# Redesigning a minibinder for a YbjN domain protein

The target is a YbjN domain-containing protein from Schlesneria paludicola: MSTFAARGVRFSYPDDWTLTQQQRDGVFSVHLQSPGTSFWLLTLLPDCPAVEDVLEAAISAYREEYREVDVYRQETPLAGLPTAACTLDFVCLDLVNSAVLKSVALPAFTAFVVFQGEGHEFETLQPQFTALMESLEYTLFDDELAEGVFRDDDGSVPDDAGDDASADDHQSRGDDA

The starting design is a 63-residue minibinder: MSEWIREIIAILWIILYFNRRALRARRGPKNPAELKEYIKSFFKYLRDYFRYAEKLLRRFRRR

Structure prediction before any mutation:
Amino acid sequence: MSTFAARGVRFSYPDDWTLTQQQRDGVFSVHLQSPGTSFWLLTLLPDCPAVEDVLEAAISAYREEYREVDVYRQETPLAGLPTAACTLDFVCLDLVNSAVLKSVALPAFTAFVVFQGEGHEFETLQPQFTALMESLEYTLFDDELAEGVFRDDDGSVPDDAGDDASADDHQSRGDDA
Amino acid sequence: MSEWIREIIAILWIILYFNRRALRARRGPKNPAELKEYIKSFFKYLRDYFRYAEKLLRRFRRR
Repeated sequence: MSTFAARGVRFSYPDDWTLTQQQRDGVFSVHLQSPGTSFWLLTLLPDCPAVEDVLEAAISAYREEYREVDVYRQETPLAGLPTAACTLDFVCLDLVNSAVLKSVALPAFTAFVVFQGEGHEFETLQPQFTALMESLEYTLFDDELAEGVFRDDDGSVPDDAGDDASADDHQSRGDDA
Repeated sequence: MSEWIREIIAILWIILYFNRRALRARRGPKNPAELKEYIKSFFKYLRDYFRYAEKLLRRFRRR
């Protein structure tokens, strides 16, 4: 079990998942890649957009990538923080995929979570996804200790999706991709 | 303005692009260096995608 703590969020995740983080224009995101093909993504939006608007923008992004996306929206909770959530089912490369999307309004930002996997892997990983979501904590502050003192655990990945770490190497070295 | 929409769309497209490549190979990146390499590769094409992201943003505003 590994722990992440930065940017006012904390969570625990499996040791064999790969964590990558980035920040661009104040938007912070963390991506967890399973050993298979599943992933978990957290994005913090400081503009505090409405949770429904975030969810609908995300659904639209999926519908641009996949021709047929079945959307199952959850009812709005009666109490607690404003939230919006849905489950998406779609086919990619002849594999059925499921994604769970959740958006939560917090005082300092709107949090957006996605976790996704294909068929059997998605079902098998439900305990891990559940534990991850249950471990997710948002801290509100002005707490400078949680934000800057320990510096973000800049594990490796681009800020701006390759701002400084990859921007210098961005010389387009023939794009090994 | 609509900058958060652009960032959500860009982040999702990066992740879904990466996911599609993983599905084709039936595995994810094995380590942080491999993941970083995939992300760098994707960002080399991101400039071309800015026009597409703007088109998607206009569709979102209509919907």

The site spans a set of target strands and a neighboring helix. Its hydrophobic center includes target F39, L41, L45 and F112, with charged residues such as R24, E64 and E65 around the rim. The binder lays its first helix along this surface.

All structures and binding effects here are computed, and none of these binders has been made or measured. Each design modifies the running best, initially the starting sequence, and is compared with it.

## A22→T

Threonine in place of the binder's A22, late in helix 1, leaves the ranking about the same. Alanine rests against target T37, whereas threonine finds no lasting partner and the binder adopts a different pose. The starting design stays.

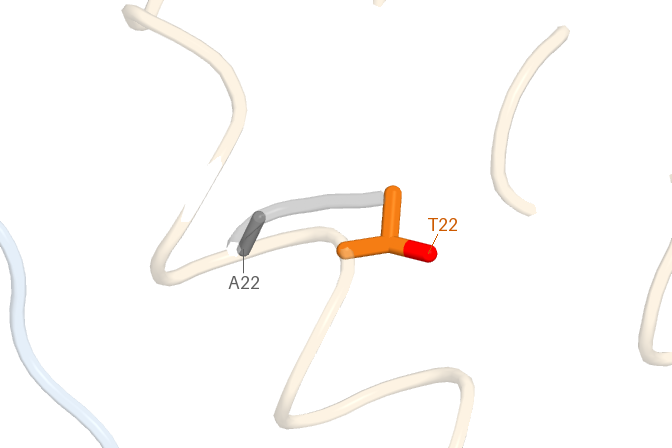
A22→T, with the old binder overlaid on the new pose, the old side chain gray and the new one orange; target residues, otherwise blue, are too distant to appear. Each close-up shows one of several predicted models, with close polar atoms joined by dashes; some don't hold up in repeat predictions, and the text doesn't count them.

## A22→L

Leucine at the same position is predicted to strengthen binding. It keeps the contact with target T37, and the pose shifts so that binder I39, F43 and L46 meet target T20, Q22 and R24, respectively. The benefit may come from this wider engagement of the strands. A22→L joins the running best.

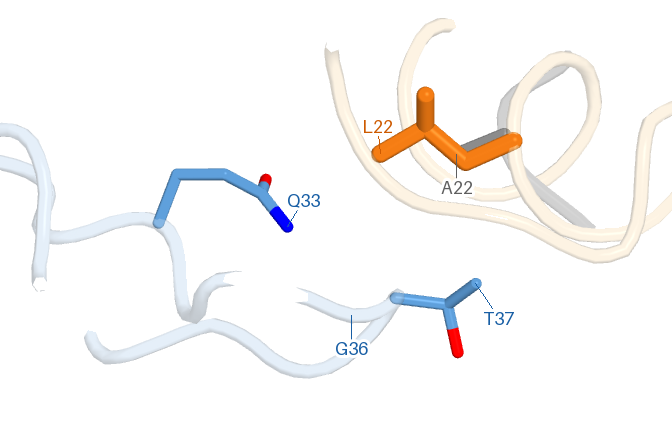
A22→L beside target Q33, G36 and T37.

## E7→Y and I9→K

Together, the helix 1 substitutions E7→Y and I9→K are expected to enhance affinity. Binder E7 forms a salt bridge with target R24 but sits near the like-charged D25. Tyrosine removes that repulsion, lies against target R24, V27 and T43, and hydrogen bonds to S29.

Binder I9 only grazes target A61, while lysine reaches S60 with a hydrogen bond and E64 with a salt bridge. The pose also shifts. Either substitution could supply the gain, and both are carried forward.

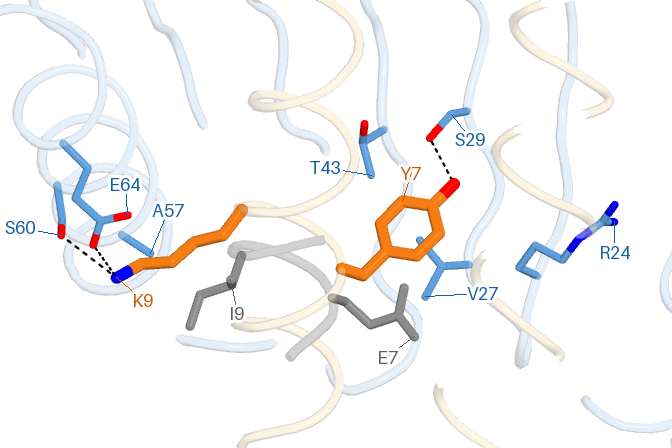
E7→Y and I9→K among target R24, V27, S29, T43, S60 and E64, with the old binder overlaid on the new pose.

## F50→L

Predicted binding is essentially unchanged by F50→L in helix 2. The phenylalanine only brushes target D25, so there seems little to lose when leucine makes no persistent contact. Binder R20 gains a hydrogen bond to target Y66, but the substitution is not kept.

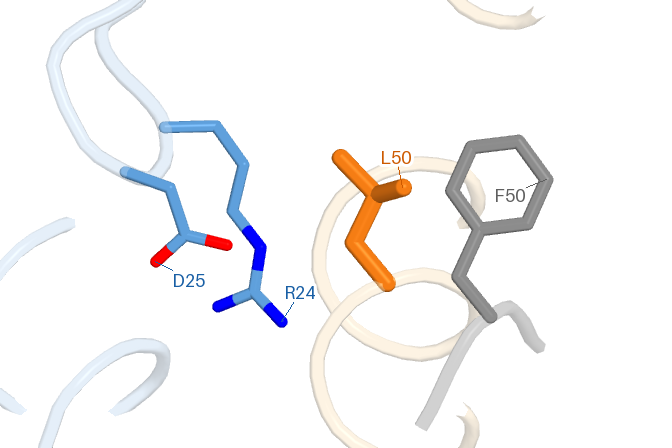
F50→L near target R24 and D25.

## R47→S

The design with R47→S, also in helix 2, ranks about level with the running best. Serine turns a marginal contact with target R24 into a hydrogen bond, while the backbone of binder F43 loses its bond to that same arginine. The two effects may cancel, and R47 stays.

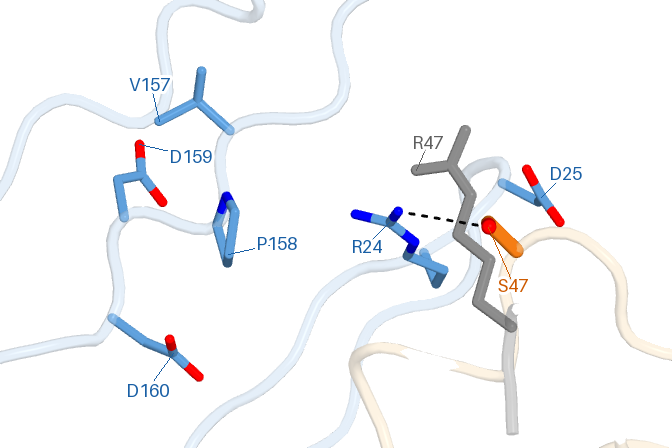
R47→S with target R24, D25 and V157 through D160.

## L23→Q and P32→A

Combining L23→Q in helix 1 with P32→A in helix 2 is predicted to weaken binding greatly. Binder L23 nestles among target T37, C92, L95 and E118, and P32 touches target T18. The variant docks differently: Q23 makes a backbone hydrogen bond with target R24, and A32 lands on target D53 and V54. A polar amide plausibly suits leucine's niche poorly, though losing the rigid proline could also matter. Neither is kept.

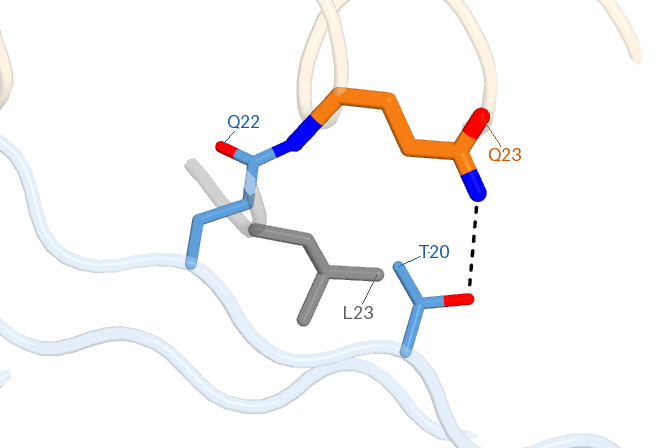
L23→Q near target T20 and Q22, with the old binder overlaid on the new pose.

## K9→R

Swapping binder K9 for arginine has little effect on expected affinity. The pose shifts and the hydrogen bond to target S60 goes, but the salt bridge to E64 survives. Either positive side chain appears to serve, and lysine remains.

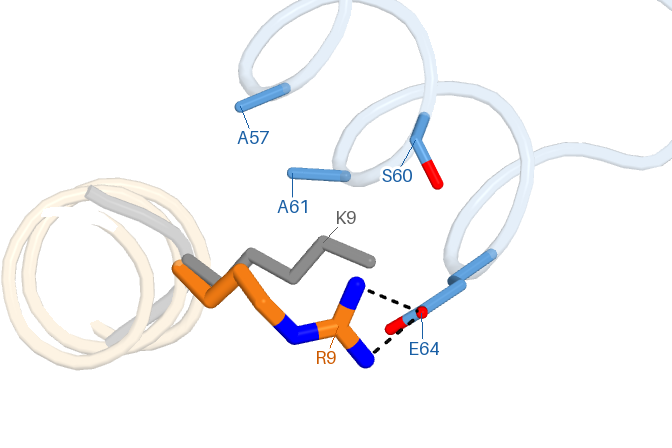
K9→R beside target A57, S60, A61 and E64.

## R24→K

Changing the binder's own R24 to lysine makes no clear difference to the ranking. Arginine leans on target L93 from the end of helix 1, and lysine scarcely reaches it, suggesting that this contact contributes little. The running best keeps arginine.

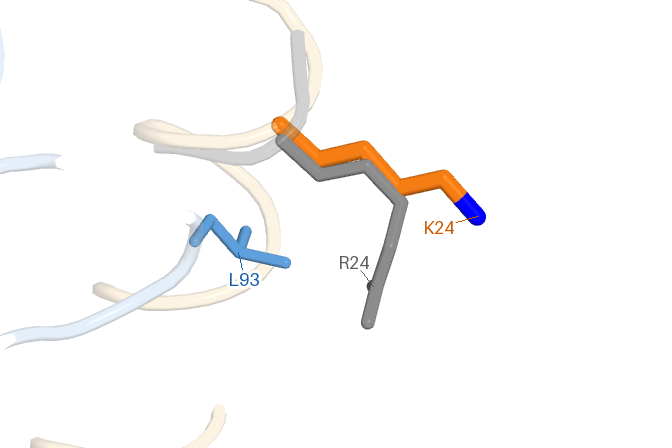
Binder R24→K next to target L93.

## N19→Q and P32→G

The pair N19→Q and P32→G is expected to reduce affinity. In helix 1, binder N19 hydrogen bonds to target Q116 and the backbone of T37 while touching F39. Glutamine, a methylene longer, retains only the F39 contact. Glycine gives up proline's contact with target T18, and the pose shifts. Asparagine's reach may fit this spot better, but glycine's flexibility is another possible cause. Both are dropped.

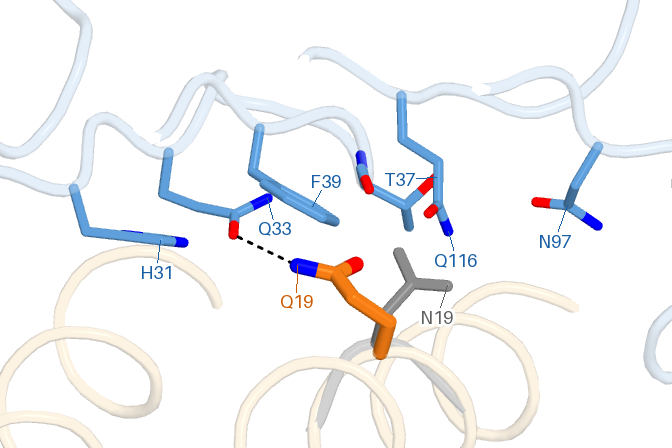
N19→Q among target H31, Q33, T37, F39, N97 and Q116.

## Y45→W

With Y45→W in helix 2, predicted binding holds steady. Neither ring makes a sustained contact with the target, which probably explains the indifference. Tyrosine is retained.

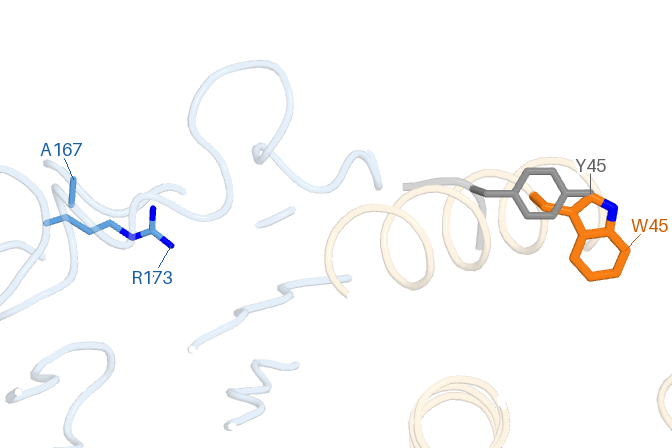
Y45→W with target A167 and R173.

## F43→R

F43→R, in helix 2, is predicted to boost binding. Phenylalanine lies against target Q22 and R24, with a backbone hydrogen bond to the latter. Arginine instead rests on target T20 and hydrogen bonds to both T20 and the backbone of L19. A long hydrogen bond donor seems well suited to this strand.

As the pose shifts, binder Y38, I39 and F42 pick up target Q33, T18 and T20, respectively, while binder P29 and P32 release target Q33 and T18. This design becomes the running best.

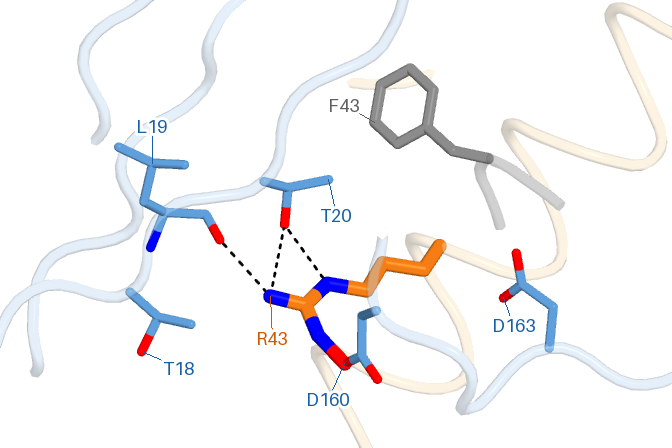
F43→R by target T18, L19 and T20, with the old binder overlaid on the new pose.

## F42→H

Next door, F42→H ranks far lower. Phenylalanine covers target T20 and H31, but the smaller, more polar histidine leaves both for target Q171. The pose shifts, and binder L23, R24 and R26 lose contacts with target L93 or L95. The phenyl ring may brace the wider interface, and it stays.

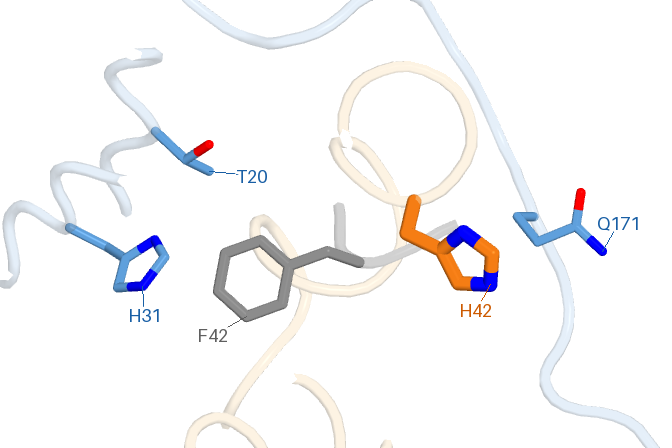
F42→H with target T20, H31 and Q171.

## P29→A

In the loop after helix 1, P29→A is predicted to diminish binding. Proline only skims target P35 and G36, and alanine has no stable partner, so local contacts explain little. Proline may instead hold the loop's shape: without it the pose moves, and distant binder Y7 loses target S29 and T43. The substitution is discarded.

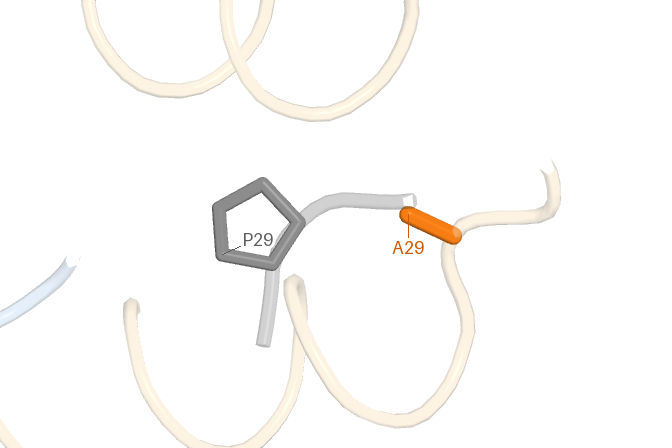
P29→A, with the old binder overlaid on the new pose and no target residue near enough to draw.

## W4→A and I8→M

Making W4→A and I8→M early in helix 1 is expected to reduce affinity sharply. Tryptophan spreads across target L45, D47, P49, D53, V54 and A57, of which alanine reaches only L45. Methionine keeps isoleucine's contacts with target L45, A58 and F112, trading A57 for T43 and V54 in a shifted pose. Losing the broad ring looks costly, but its effect cannot be separated from methionine's. Neither carries forward.

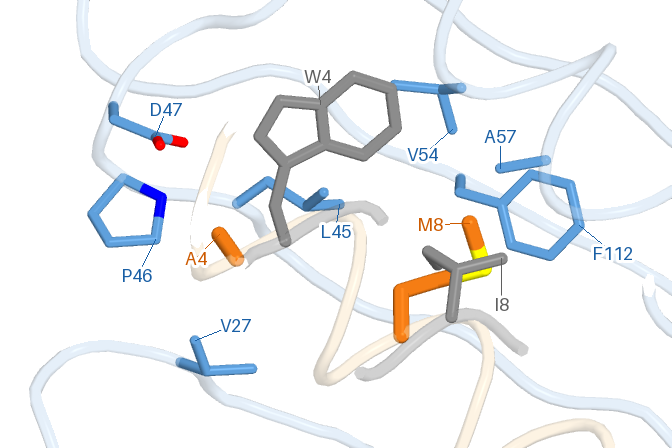
W4→A and I8→M among target L45, D47, V54, A57 and F112.

## I8→M and R47→S

Pairing I8→M with R47→S ranks far below the running best. Methionine makes the same trade as before, and binder W4 slides off target P49, D53 and V54. Binder position 47 hardly meets target R24 with either side chain. Since R47→S alone is neutral in an earlier background, methionine is the likelier cause, perhaps because its longer, unbranched chain reseats the helix. The pair is set aside.

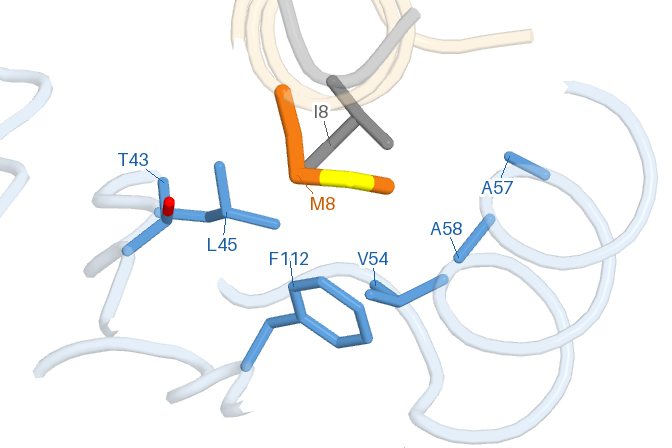
I8→M surrounded by target T43, L45, V54, A57, A58 and F112.

## N19→E and R20→K

The adjacent helix 1 substitutions N19→E and R20→K are predicted to weaken binding severely. In the running best, N19 hydrogen bonds to target T37 and Q116, while R20 forms a salt bridge with target E65 and touches C92. The variant cannot be placed reliably, so its contacts are unknown. Glutamate lacks asparagine's donor group and might bury a charge, though lysine could share the blame. Neither is adopted.

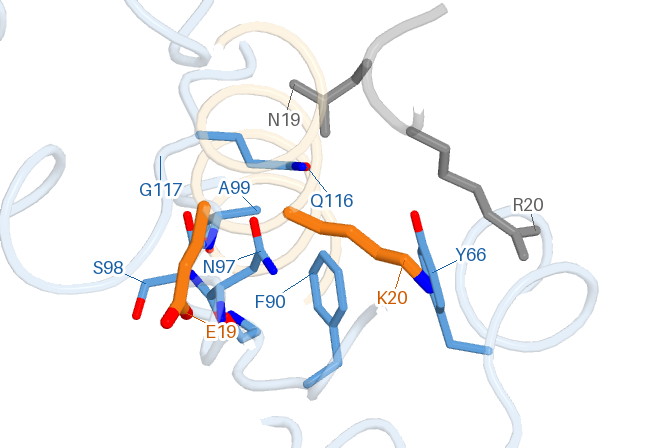
N19→E and R20→K overlaid on the earlier design's pose, near target Y66, F90, N97 and Q116.

## L23→F

Enlarging binder L23 to phenylalanine ranks lower. The ring keeps leucine's target neighbors T37, C92, L95 and E118 and adds L93. However, binder R26 loses its hydrogen bond to the target L93 backbone, and binder W4 and I11 lose target D47 and L41. The extra bulk may disturb the surrounding fit, and leucine stays.

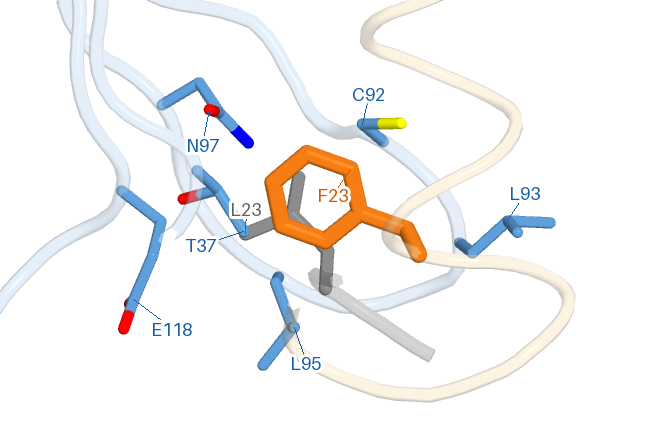
L23→F among target T37, C92, L93, L95 and E118.

## The final design and what the target wants

The best design overall carries E7→Y, I9→K, A22→L and F43→R: MSEWIRYIKAILWIILYFNRRLLRARRGPKNPAELKEYIKSFRKYLRDYFRYAEKLLRRFRRR

It ranks far higher than the start, and its interface is predicted with confidence.

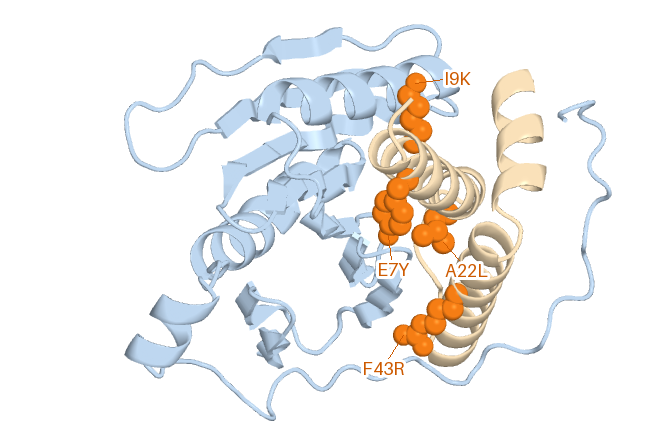
The final complex, with the target pale blue, the binder pale orange and side chains that differ from the start as orange spheres.

The predictions favor a first helix with a hydrophobic face, formed by binder W4, I8, I11, L12, I15 and L16, set between the target's strands and helix. Of these, only W4 and I8 are varied, and the results suggest keeping the broad ring and the branched chain. Farther along, the favored binder has a short amide at 19 for target T37 and Q116, and leucines at 22 and 23.

At the rim, the predictions prefer tyrosine at binder position 7 together with a positive side chain at 9 facing target E64. Helix 2 does best with phenylalanine at 42 over target T20 and H31, and arginine at 43 bonding to the L19–T20 strand. Binder positions 24, 45, 47 and 50 tolerate the single substitutions tried.

The binder changes to avoid, by these predictions, are histidine at 42, phenylalanine at 23 and alanine in place of the loop proline at 29. Alanine at 4, methionine at 8, longer side chains at 19, lysine at 20, glutamine at 23 and loss of P32 also warrant caution, although the evidence against them comes only from paired substitutions.